An antibody Fv against a Bacteroidota RNA-binding protein

The binder covered a mostly helical surface of a Bacteroidota RNA-binding protein, where a hydrophobic patch lay among charged side chains. Every structure and outcome here was computed, so statements about binding are predictions from a modelled interface, not measurements.

Target: MRFQDERSIKDLINQLVDQNKLKPKLLEAQLIADWTRIVGEPIAKYTEKIQVHKGQLILHISSPALRNELSFQRKALADLINKELNCDFIEDVLVK

Starting Fv: VH: EVQLQESGPSLVKPSQTLSLTCSVTGDGVFSPGWSWIRKFPGNKLEYMGYILTEEDTHYHPSLKSRISITRDTSKNQHYLQLSSVTTEDTATYYCANNQLEYWGEGTLVTVSA VL: DIVLTQSPATLSVTPGDSVSLSCRASQSIGKYLHWYQQKSHESPRLLIKYVTYSESGIPSRFSGSGSGTDFTLSINSVETEDFGMYFCQQSYSDNYTFGGGTKLEIK

Structure prediction before any mutation:
Amino acid sequence: MRFQDERSIKDLINQLVDQNKLKPKLLEAQLIADWTRIVGEPIAKYTEKIQVHKGQLILHISSPALRNELSFQRKALADLINKELNCDFIEDVLVK
Amino acid sequence: EVQLQESGPSLVKPSQTLSLTCSVTGDGVFSPGWSWIRKFPGNKLEYMGYILTEEDTHYHPSLKSRISITRDTSKNQHYLQLSSVTTEDTATYYCANNQLEYWGEGTLVTVSA
Amino acid sequence: DIVLTQSPATLSVTPGDSVSLSCRASQSIGKYLHWYQQKSHESPRLLIKYVTYSESGIPSRFSGSGSGTDFTLSINSVETEDFGMYFCQQSYSDNYTFGGGTKLEIK
């Protein structure tokens, strides 16, 4: 079956996800899968856990010095993540 | 946008220490760490290492006895020191963010007697 | 160190041609392979990261493919601004390495 397009099917899937409120869970899974690509290997090495609750990204970072560094760049990190996901998903960042 | 600019001497004598500064300007870009890369004559690129925090650096093993990467966050600067240079260290030196997305303009350093 | 071997060393083409540049790794590096362009008197420019992810502002005529040990940068319909050096780089190891480069030049 060939008709015009994956774009139409993709749009329908996105509407269904939004209507069922699964989009935050799907975006969280995508962020976890893409973490190393988004932040680079050095930071990914120290990342123990990634959680998102109502737009707040909670990062569990094993290095105290890196936790301090990331806390000064919370907005820039959120902006990078949203750009890479092409979605306004992260509103703020908490580094633990 | 972030901009990076290397500065330092263009001529260094053998056995001396090469010291370069990378100055970072602009904001809004996530960049928790910084890298140094050099390009030898003949278009060979070599990754030298990075600094993620003052306590977390990584250096290429071939350089680890001679290299130091440090930073001063209050000045938005990071630094490369390479000791005991020889003519084989002649190269264009670049600073970049750790994702190697933003690069400085590069500075040619010649090691010659 | 992981060796990245790029071929050909030089590729001479006419604008409008489509080309493929090869990068082969000395061991499997998964998808930890990135492509850079460097024009004369300019700094390297990241084109594609992790095999297939184009950087912002990169023309769609650039695409990447491959995995493991064999990787390809494809340029569909080369434009005059595309001439220059192309490097692959791996980040599988903390000791990042670059390929020797492919020079794309006008025929």
């Amino acid at each position: 079956m060939r008709f015009q397009d994956e774009r139409s099917i993709k749009d329908l899937i996105n509407q269904l996800v939004d209507q069922n409120k699964l989009k935050p869970k799907l975006l969280e899974a995508q962020l976890i899968a893409d973490w190393t690509r988004i932040v680079g290997e050095p930071i990914a090495k120290y990342t123990e856990k990634i959680q998102v609750h109502k737009g707040q990204l909670i990062l569990h970072i094993s290095s105290p010095a890196l936790r301090n560094e990331l806390s000064f760049q919370r907005k820039a990190l959120a902006d990078l993540i949203n750009k890479e996901l092409n979605c306004d998903f992260i509103e703020d960042v908490l580094v633990k | 946008e972030v901009q990076l600019q290397e500065s330092g001497p263009s001529l260094v004598k053998p056995s001396q220490t090469l010291s370069l500064t990378c100055s970072v300007t602009g904001d809004g870009v996530f960049s928790p760490g910084w890298s140094w890369i050099r390009k030898f004559p003949g278009n060979k690129l070599e990754y030298m290492g990075y600094i993620l925090t003052e306590e977390d650096t990584h250096y290429h093993p071939s350089l680890k006895s001679r290299i130091s990467i440090t930073r001063d966050t209050s000045k938005n600067q990071h630094y490369l020191q390479l000791s005991s240079v020889t003519t084989e260290d002649t190269a264009t030196y670049y600073c970049a963010n750790n994702q190697l997305e933003y690069w400085g303009e590069g500075t040619l350093v010649t090691v010659s007697a | 160190d992981i060796v990245l071997t790029q071929s050909p060393a030089t590729l001479s083409v006419t604008p409008g041609d489509s080309v493929s540049l090869s990068c082969r790794a000395s061991q499997s590096i998964g998808k930890y392979l990135h492509w850079y362009q460097q024009k004369s008197h300019e700094s390297p420019r990241l084109l594609i990261k992790y095999v297939t992810y184009s950087e912002s502002g990169i023309p769609s005529r650039f695409s990447g493919s491959g995995s493991g040990t064999d990787f390809t940068l494809s340029i569909n319909s080369v434009e005059t601004e595309d001439f220059g050096m192309y490097f692959c780089q791996q980040s599988y190891s903390d000791n990042y390495t670059f390929g020797g480069g492919t020079k794309l030049e006008i025929k």

Numbering is sequential along each chain; binder residues carry VH or VL, and unprefixed residues belong to the target. Initially, VH F30 lay against V39, I43, L70, Q73, A76, L77 and L80. The second VH loop covered P42, Y46, A65 and L66, while VL Y50, VL S91 and VL Y96 hydrogen-bonded to E41. Each trial was compared with the working design, the best up to that point.

The first trial, VH P32I + VH D56N, was a predicted gain. In the first VH loop, proline had touched only I43, whereas isoleucine also reached E69, L70 and Q73, plausibly filling the hydrophobic patch better. VH N56 stayed against Y46 but moved its hydrogen bond from there to S63. Both substitutions entered the working design, their separate contributions unknown.

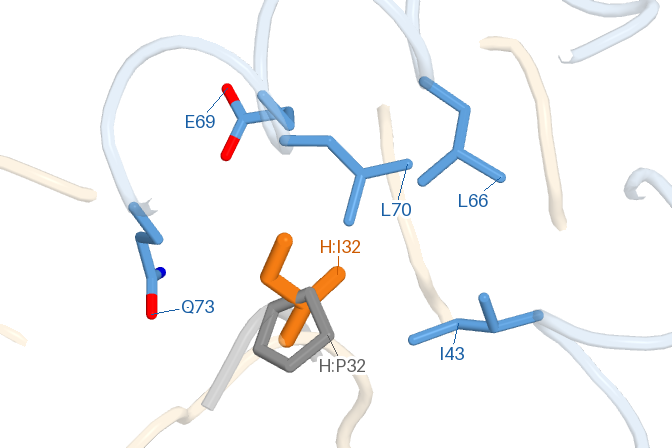
VH P32I beside I43, L66, E69, L70 and Q73, with the old side chain gray, the new one orange and target residues blue. Only one of the repeated predictions is pictured each time, with dashes for its possible hydrogen bonds; the text follows the consensus of the predictions, so the two can differ.

VH Y50E + VH L52K produced a large predicted loss. The tyrosine had rested on P42, and the leucine on P42, I43, Y46 and L66. No reliable pose emerged for the variant, though placing charges against this largely nonpolar surface was probably costly.

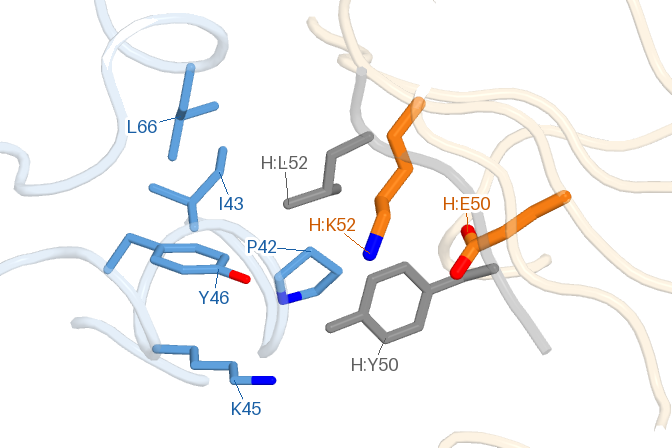
VH Y50E + VH L52K with P42, I43, Y46 and L66.

With VL K49R + VL Y53L, the modelled interface deteriorated sharply. Both original residues had lain against R37, the framework lysine despite its like charge. Arginine kept that charge and leucine removed an aromatic face suited to arginine packing, but the complex could not be placed confidently enough to test either explanation.

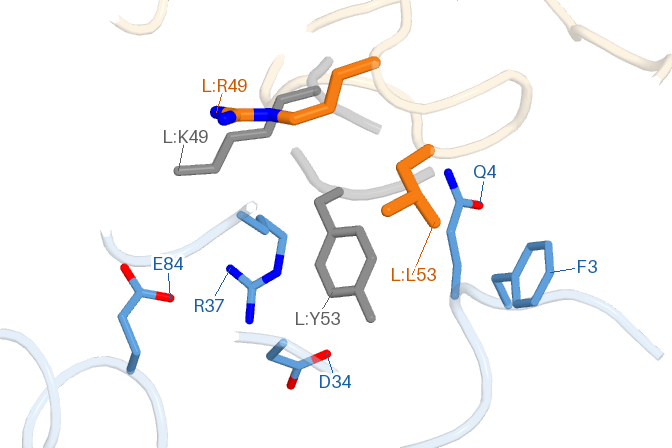
VL K49R + VL Y53L near D34, R37 and E84.

VH N56D + VH N98W was computed to be unfavorable. The restored aspartate bonded to Y46 instead of S63. In the third VH loop, tryptophan spread over V39, G40, P42 and I43 but gave up the asparagine's hydrogen bond to the V39 backbone. The added bulk may not have repaid the polar contacts lost.

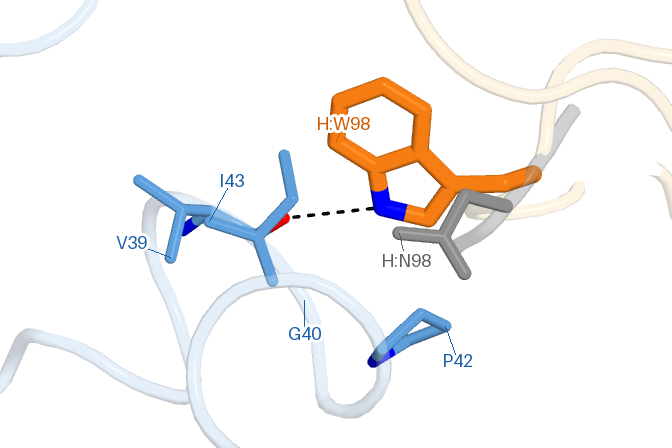
VH N98W against V39, G40, P42 and I43.

A large predicted loss followed VH T53N + VL Y50W. VH N53 kept the threonine's contact with A65 but not with E69. In the second VL loop, tryptophan lay on T36 and R37 and lost the tyrosine's packing and hydrogen bond with E41, suggesting that the hydroxyl mattered more than ring size.

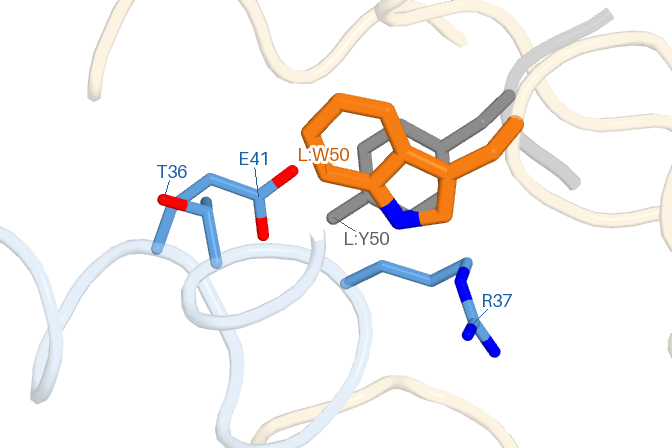
VL Y50W near T36, R37 and E41.

VH E55T + VL S91N was computed to be strongly unfavorable. VH T55 only grazed A65, where glutamate had packed. In the third VL loop, the longer asparagine failed to reproduce the serine's hydrogen bond to E41, and VL Y50 lost its bond there too. Depriving that carboxylate of donors was a likely cost.

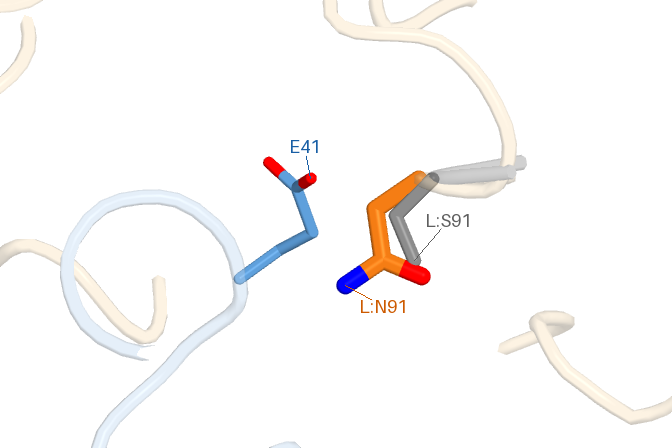
VL S91N beside E41.

The modelled interface deteriorated with VH I32F + VL Y32D. Phenylalanine kept the isoleucine's contacts and added L66. In the first VL loop, however, a tyrosine that had just brushed T36 and E41 became a negative charge near E41. Repulsion could have outweighed the extra packing, although neither substitution was tried alone.

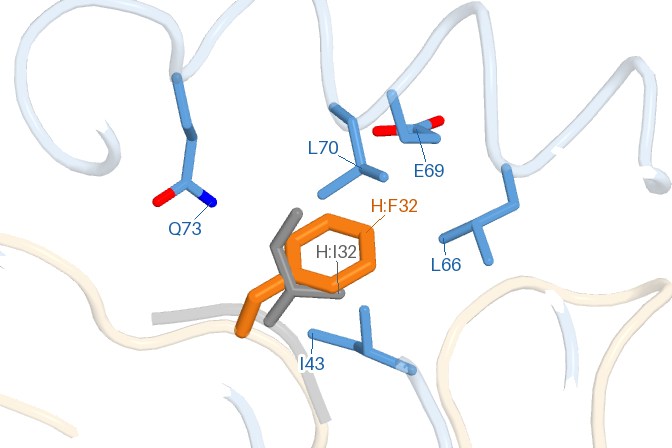
VH I32F among I43, L66, E69, L70 and Q73.

VH V29T + VL Y50R gave a large predicted loss. The valine had only skimmed Q73 and A76, while the tyrosine had packed against R37 and bonded to E41. An arginine beside R37 might be repelled, but the variant had no dependable pose to show this.

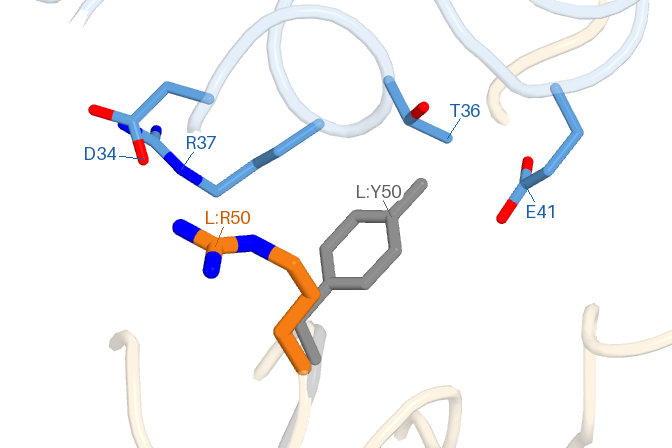
VL Y50R, laid onto the earlier design's pose, with D34, T36, R37 and E41.

VH I32L + VH Q99Y was computed to be about neutral and was not kept. Leucine held I43, L70 and E69 but left Q73. VH Y99 retained the glutamine's hydrogen bond to the I38 backbone, lost the one to V39 and added packing on I38. These modest exchanges may have balanced out.

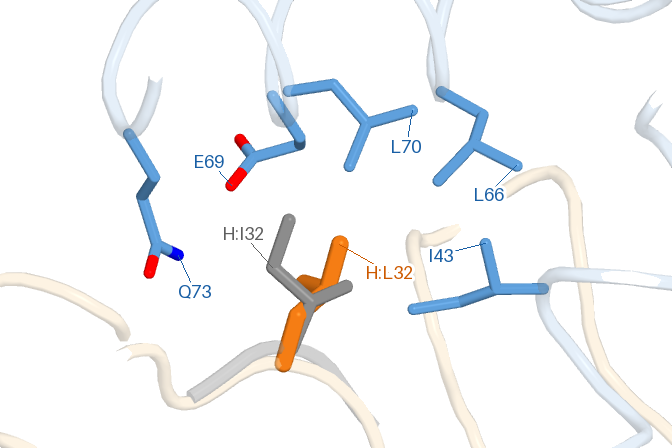
VH I32L among I43, L66, E69, L70 and Q73.

Under VH L52I + VL S91V, the modelled interface deteriorated badly. VH I52 kept P42 but lost I43, Y46 and L66, perhaps because branching nearer the backbone suited this site less than leucine's shape. VL V91 still touched E41 but had no hydroxyl to bond with it.

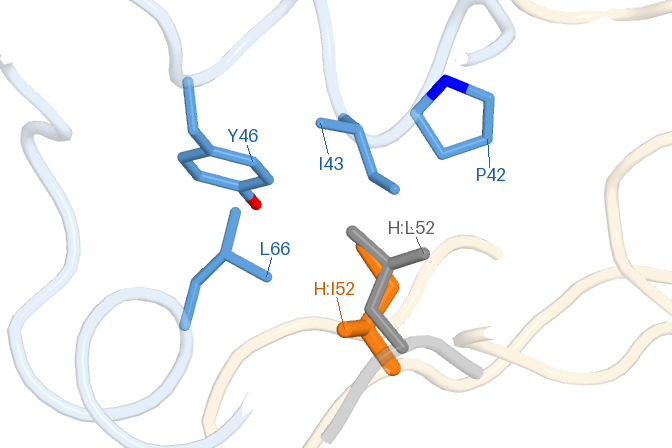
VH L52I with P42, I43, Y46 and L66.

VH N56M + VL D94Q brought a large predicted loss. Methionine touched Y46 and S63 without the asparagine's hydrogen bond, and neutral glutamine gave up the aspartate's salt bridge to K45. The pose shifted, and VH N98 and VH Q99 lost bonds to the target backbone. The polar contacts removed may have helped hold the Fv in register.

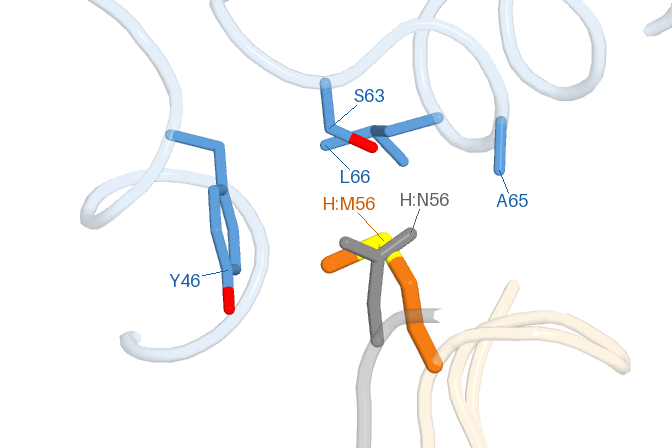
VH N56M near Y46, S63, A65 and L66.

VH N56L + VL Y50R was computed to be unfavorable. Leucine stayed on Y46 and arginine on R37, but the hydrogen bonds to S63 and E41 both disappeared. Packing alone seemed a poor replacement, and the arginine formed no salt bridge with E41.

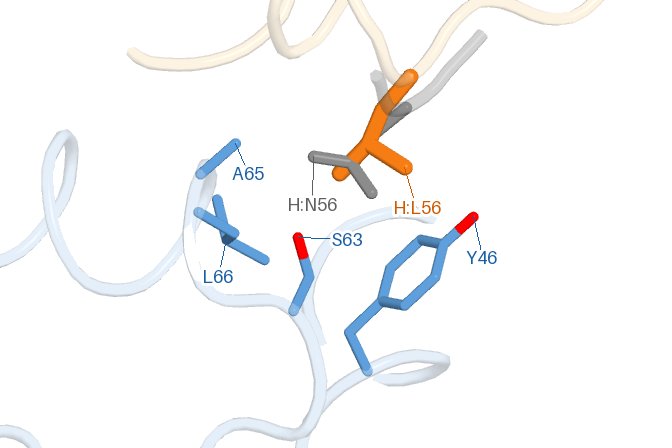
VH N56L near Y46, S63, A65 and L66.

VH Y50N + VL Y32W was a predicted loss. The small asparagine scarcely reached P42, where the tyrosine had packed, while tryptophan turned a faint contact with T36 into a fuller one. That peripheral contact apparently did not compensate for removing a ring from the proline.

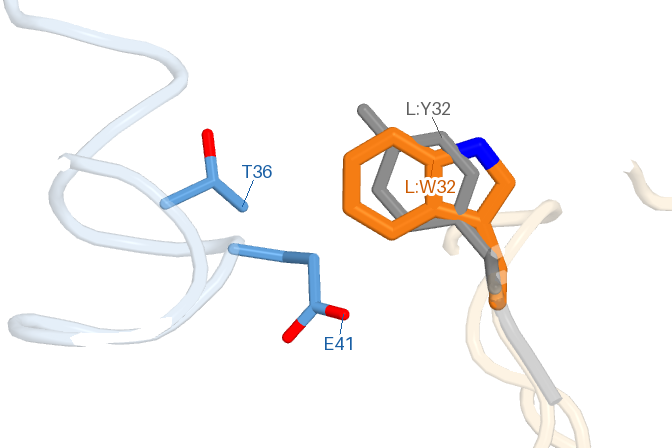
VL Y32W beside T36 and E41.

The modelled interface deteriorated greatly with VH Y50E + VH T53L. Glutamate made no lasting contact in place of the tyrosine on P42. Leucine added L66 to the threonine's A65 and E69, but VH I32 also gained L66 while losing E69, L70 and Q73. Uncovering P42 and disturbing the neighboring loop probably both counted.

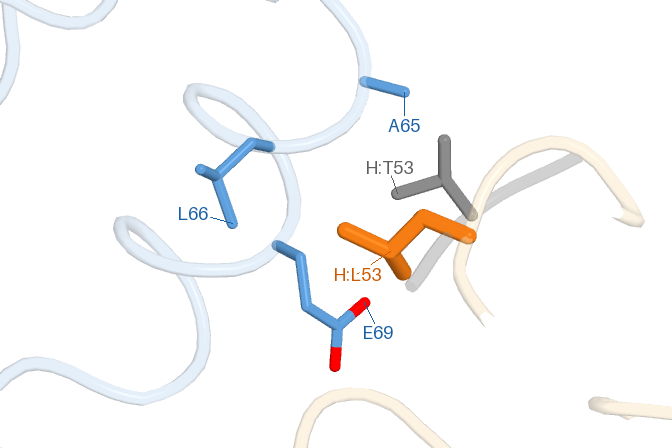
VH T53L against A65, L66 and E69.

VH F30L + VH S31T left the modelled interface about as favorable as before and was set aside. Leucine kept Q73, L77 and L80 but lost the phenylalanine's contacts with I43, L70 and A76. Threonine preserved the backbone hydrogen bond to Q73 and added a side-chain bond, possibly offsetting the thinner packing.

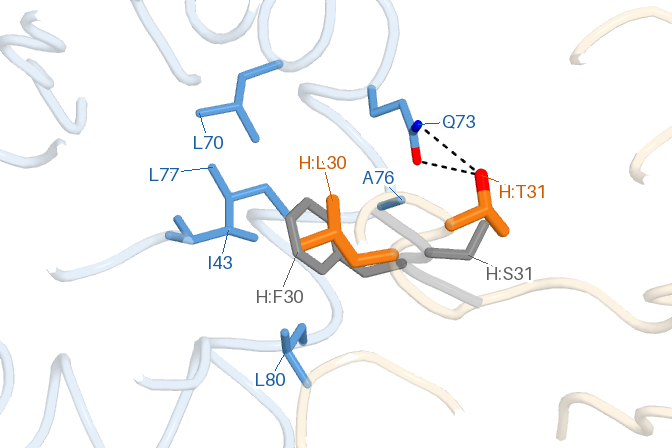
VH F30L + VH S31T with I43, L70, Q73, A76, L77 and L80.

With VH S31I + VH T53I, the modelled interface improved, and both joined the working design. VH I31 kept the backbone bond to Q73, which needs no particular side chain. VH I53 held A65 and exchanged E69 for L66, a better chemical match for a hydrocarbon. VH I32 also reached L66, and VH N56 bonded to Y46. Better burial of L66 may have helped, although it had not rescued the earlier VH T53L variant.

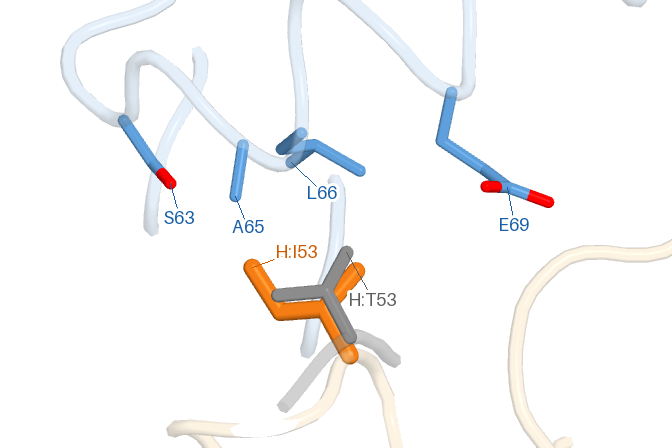
VH T53I near S63, A65, L66 and E69.

VL Y32P + VL Y96S was computed to be favorable and was carried forward. VL Y32 had by then packed on E41, which proline hardly touched. VL Y96, by then only grazing E41 and P42, became a serine with no steady target contact. The contacts did not explain this gain.

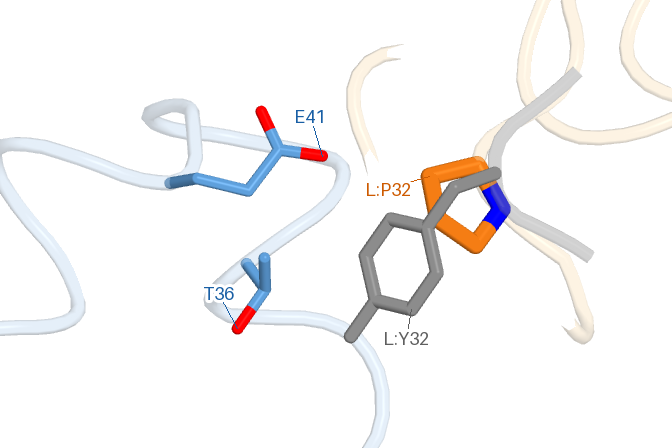
VL Y32P beside T36 and E41.

VH F30L + VH I53M led to a large predicted loss. Leucine again lost I43 and L70, this time with no added bond to Q73. Methionine kept A65 and L66, but VH Y50 came off P42 and VH N56 no longer packed on Y46. Because VH F30L had been tolerated in another setting, it could not be assigned the whole loss.

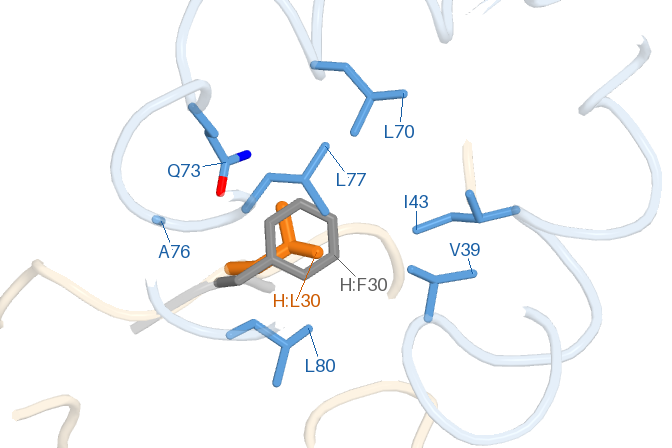
VH F30L with V39, I43, L70, Q73, A76, L77 and L80.

The best design overall carried VH S31I + VH P32I + VH T53I + VH D56N + VL Y32P + VL Y96S. It was a large predicted gain over the start, with a confidently modelled interface.

Final Fv: VH: EVQLQESGPSLVKPSQTLSLTCSVTGDGVFIIGWSWIRKFPGNKLEYMGYILIEENTHYHPSLKSRISITRDTSKNQHYLQLSSVTTEDTATYYCANNQLEYWGEGTLVTVSA VL: DIVLTQSPATLSVTPGDSVSLSCRASQSIGKPLHWYQQKSHESPRLLIKYVTYSESGIPSRFSGSGSGTDFTLSINSVETEDFGMYFCQQSYSDNSTFGGGTKLEIK

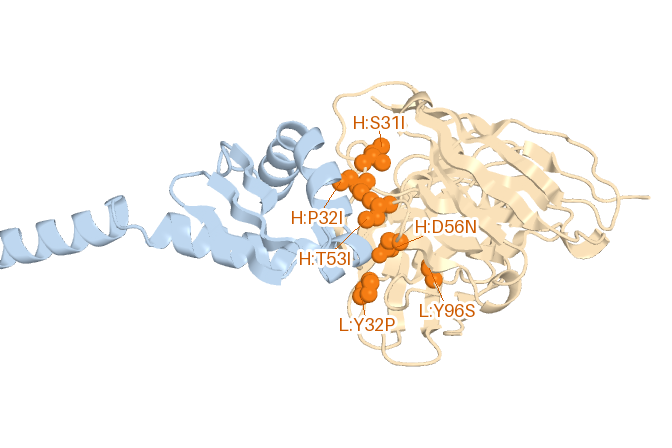
The final complex, with the target pale blue, the binder pale orange and side chains differing from the start as orange spheres.

With substitutions tested only in pairs, preferences at single positions remain inferences. The predictions favored hydrophobic coverage by VH: phenylalanine at VH 30 over I43, L70, L77 and L80, an aliphatic residue at VH 32 between I43 and L70, tyrosine at VH 50 on P42, leucine at VH 52 against P42 and Y46, and isoleucine at VH 53 on A65 and L66.

Around this patch, they favored well-placed polar partners: VH N56 for Y46 or S63, the hydroxyls of VL Y50 and VL S91 for E41, and VL D94 for K45. The final model also retained hydrogen bonds from the VH 31 backbone to Q73 and from VH Q99 to the I38 backbone, VL Y53 against R37, and salt bridges from VH R71 to E69 and VL K49 to E84. The predictions disfavored charges over P42, an acid beside E41, and trading hydrogen bonds for bulk, while smaller residues at VL 32 and VL 96 were favored as the proline and serine pair.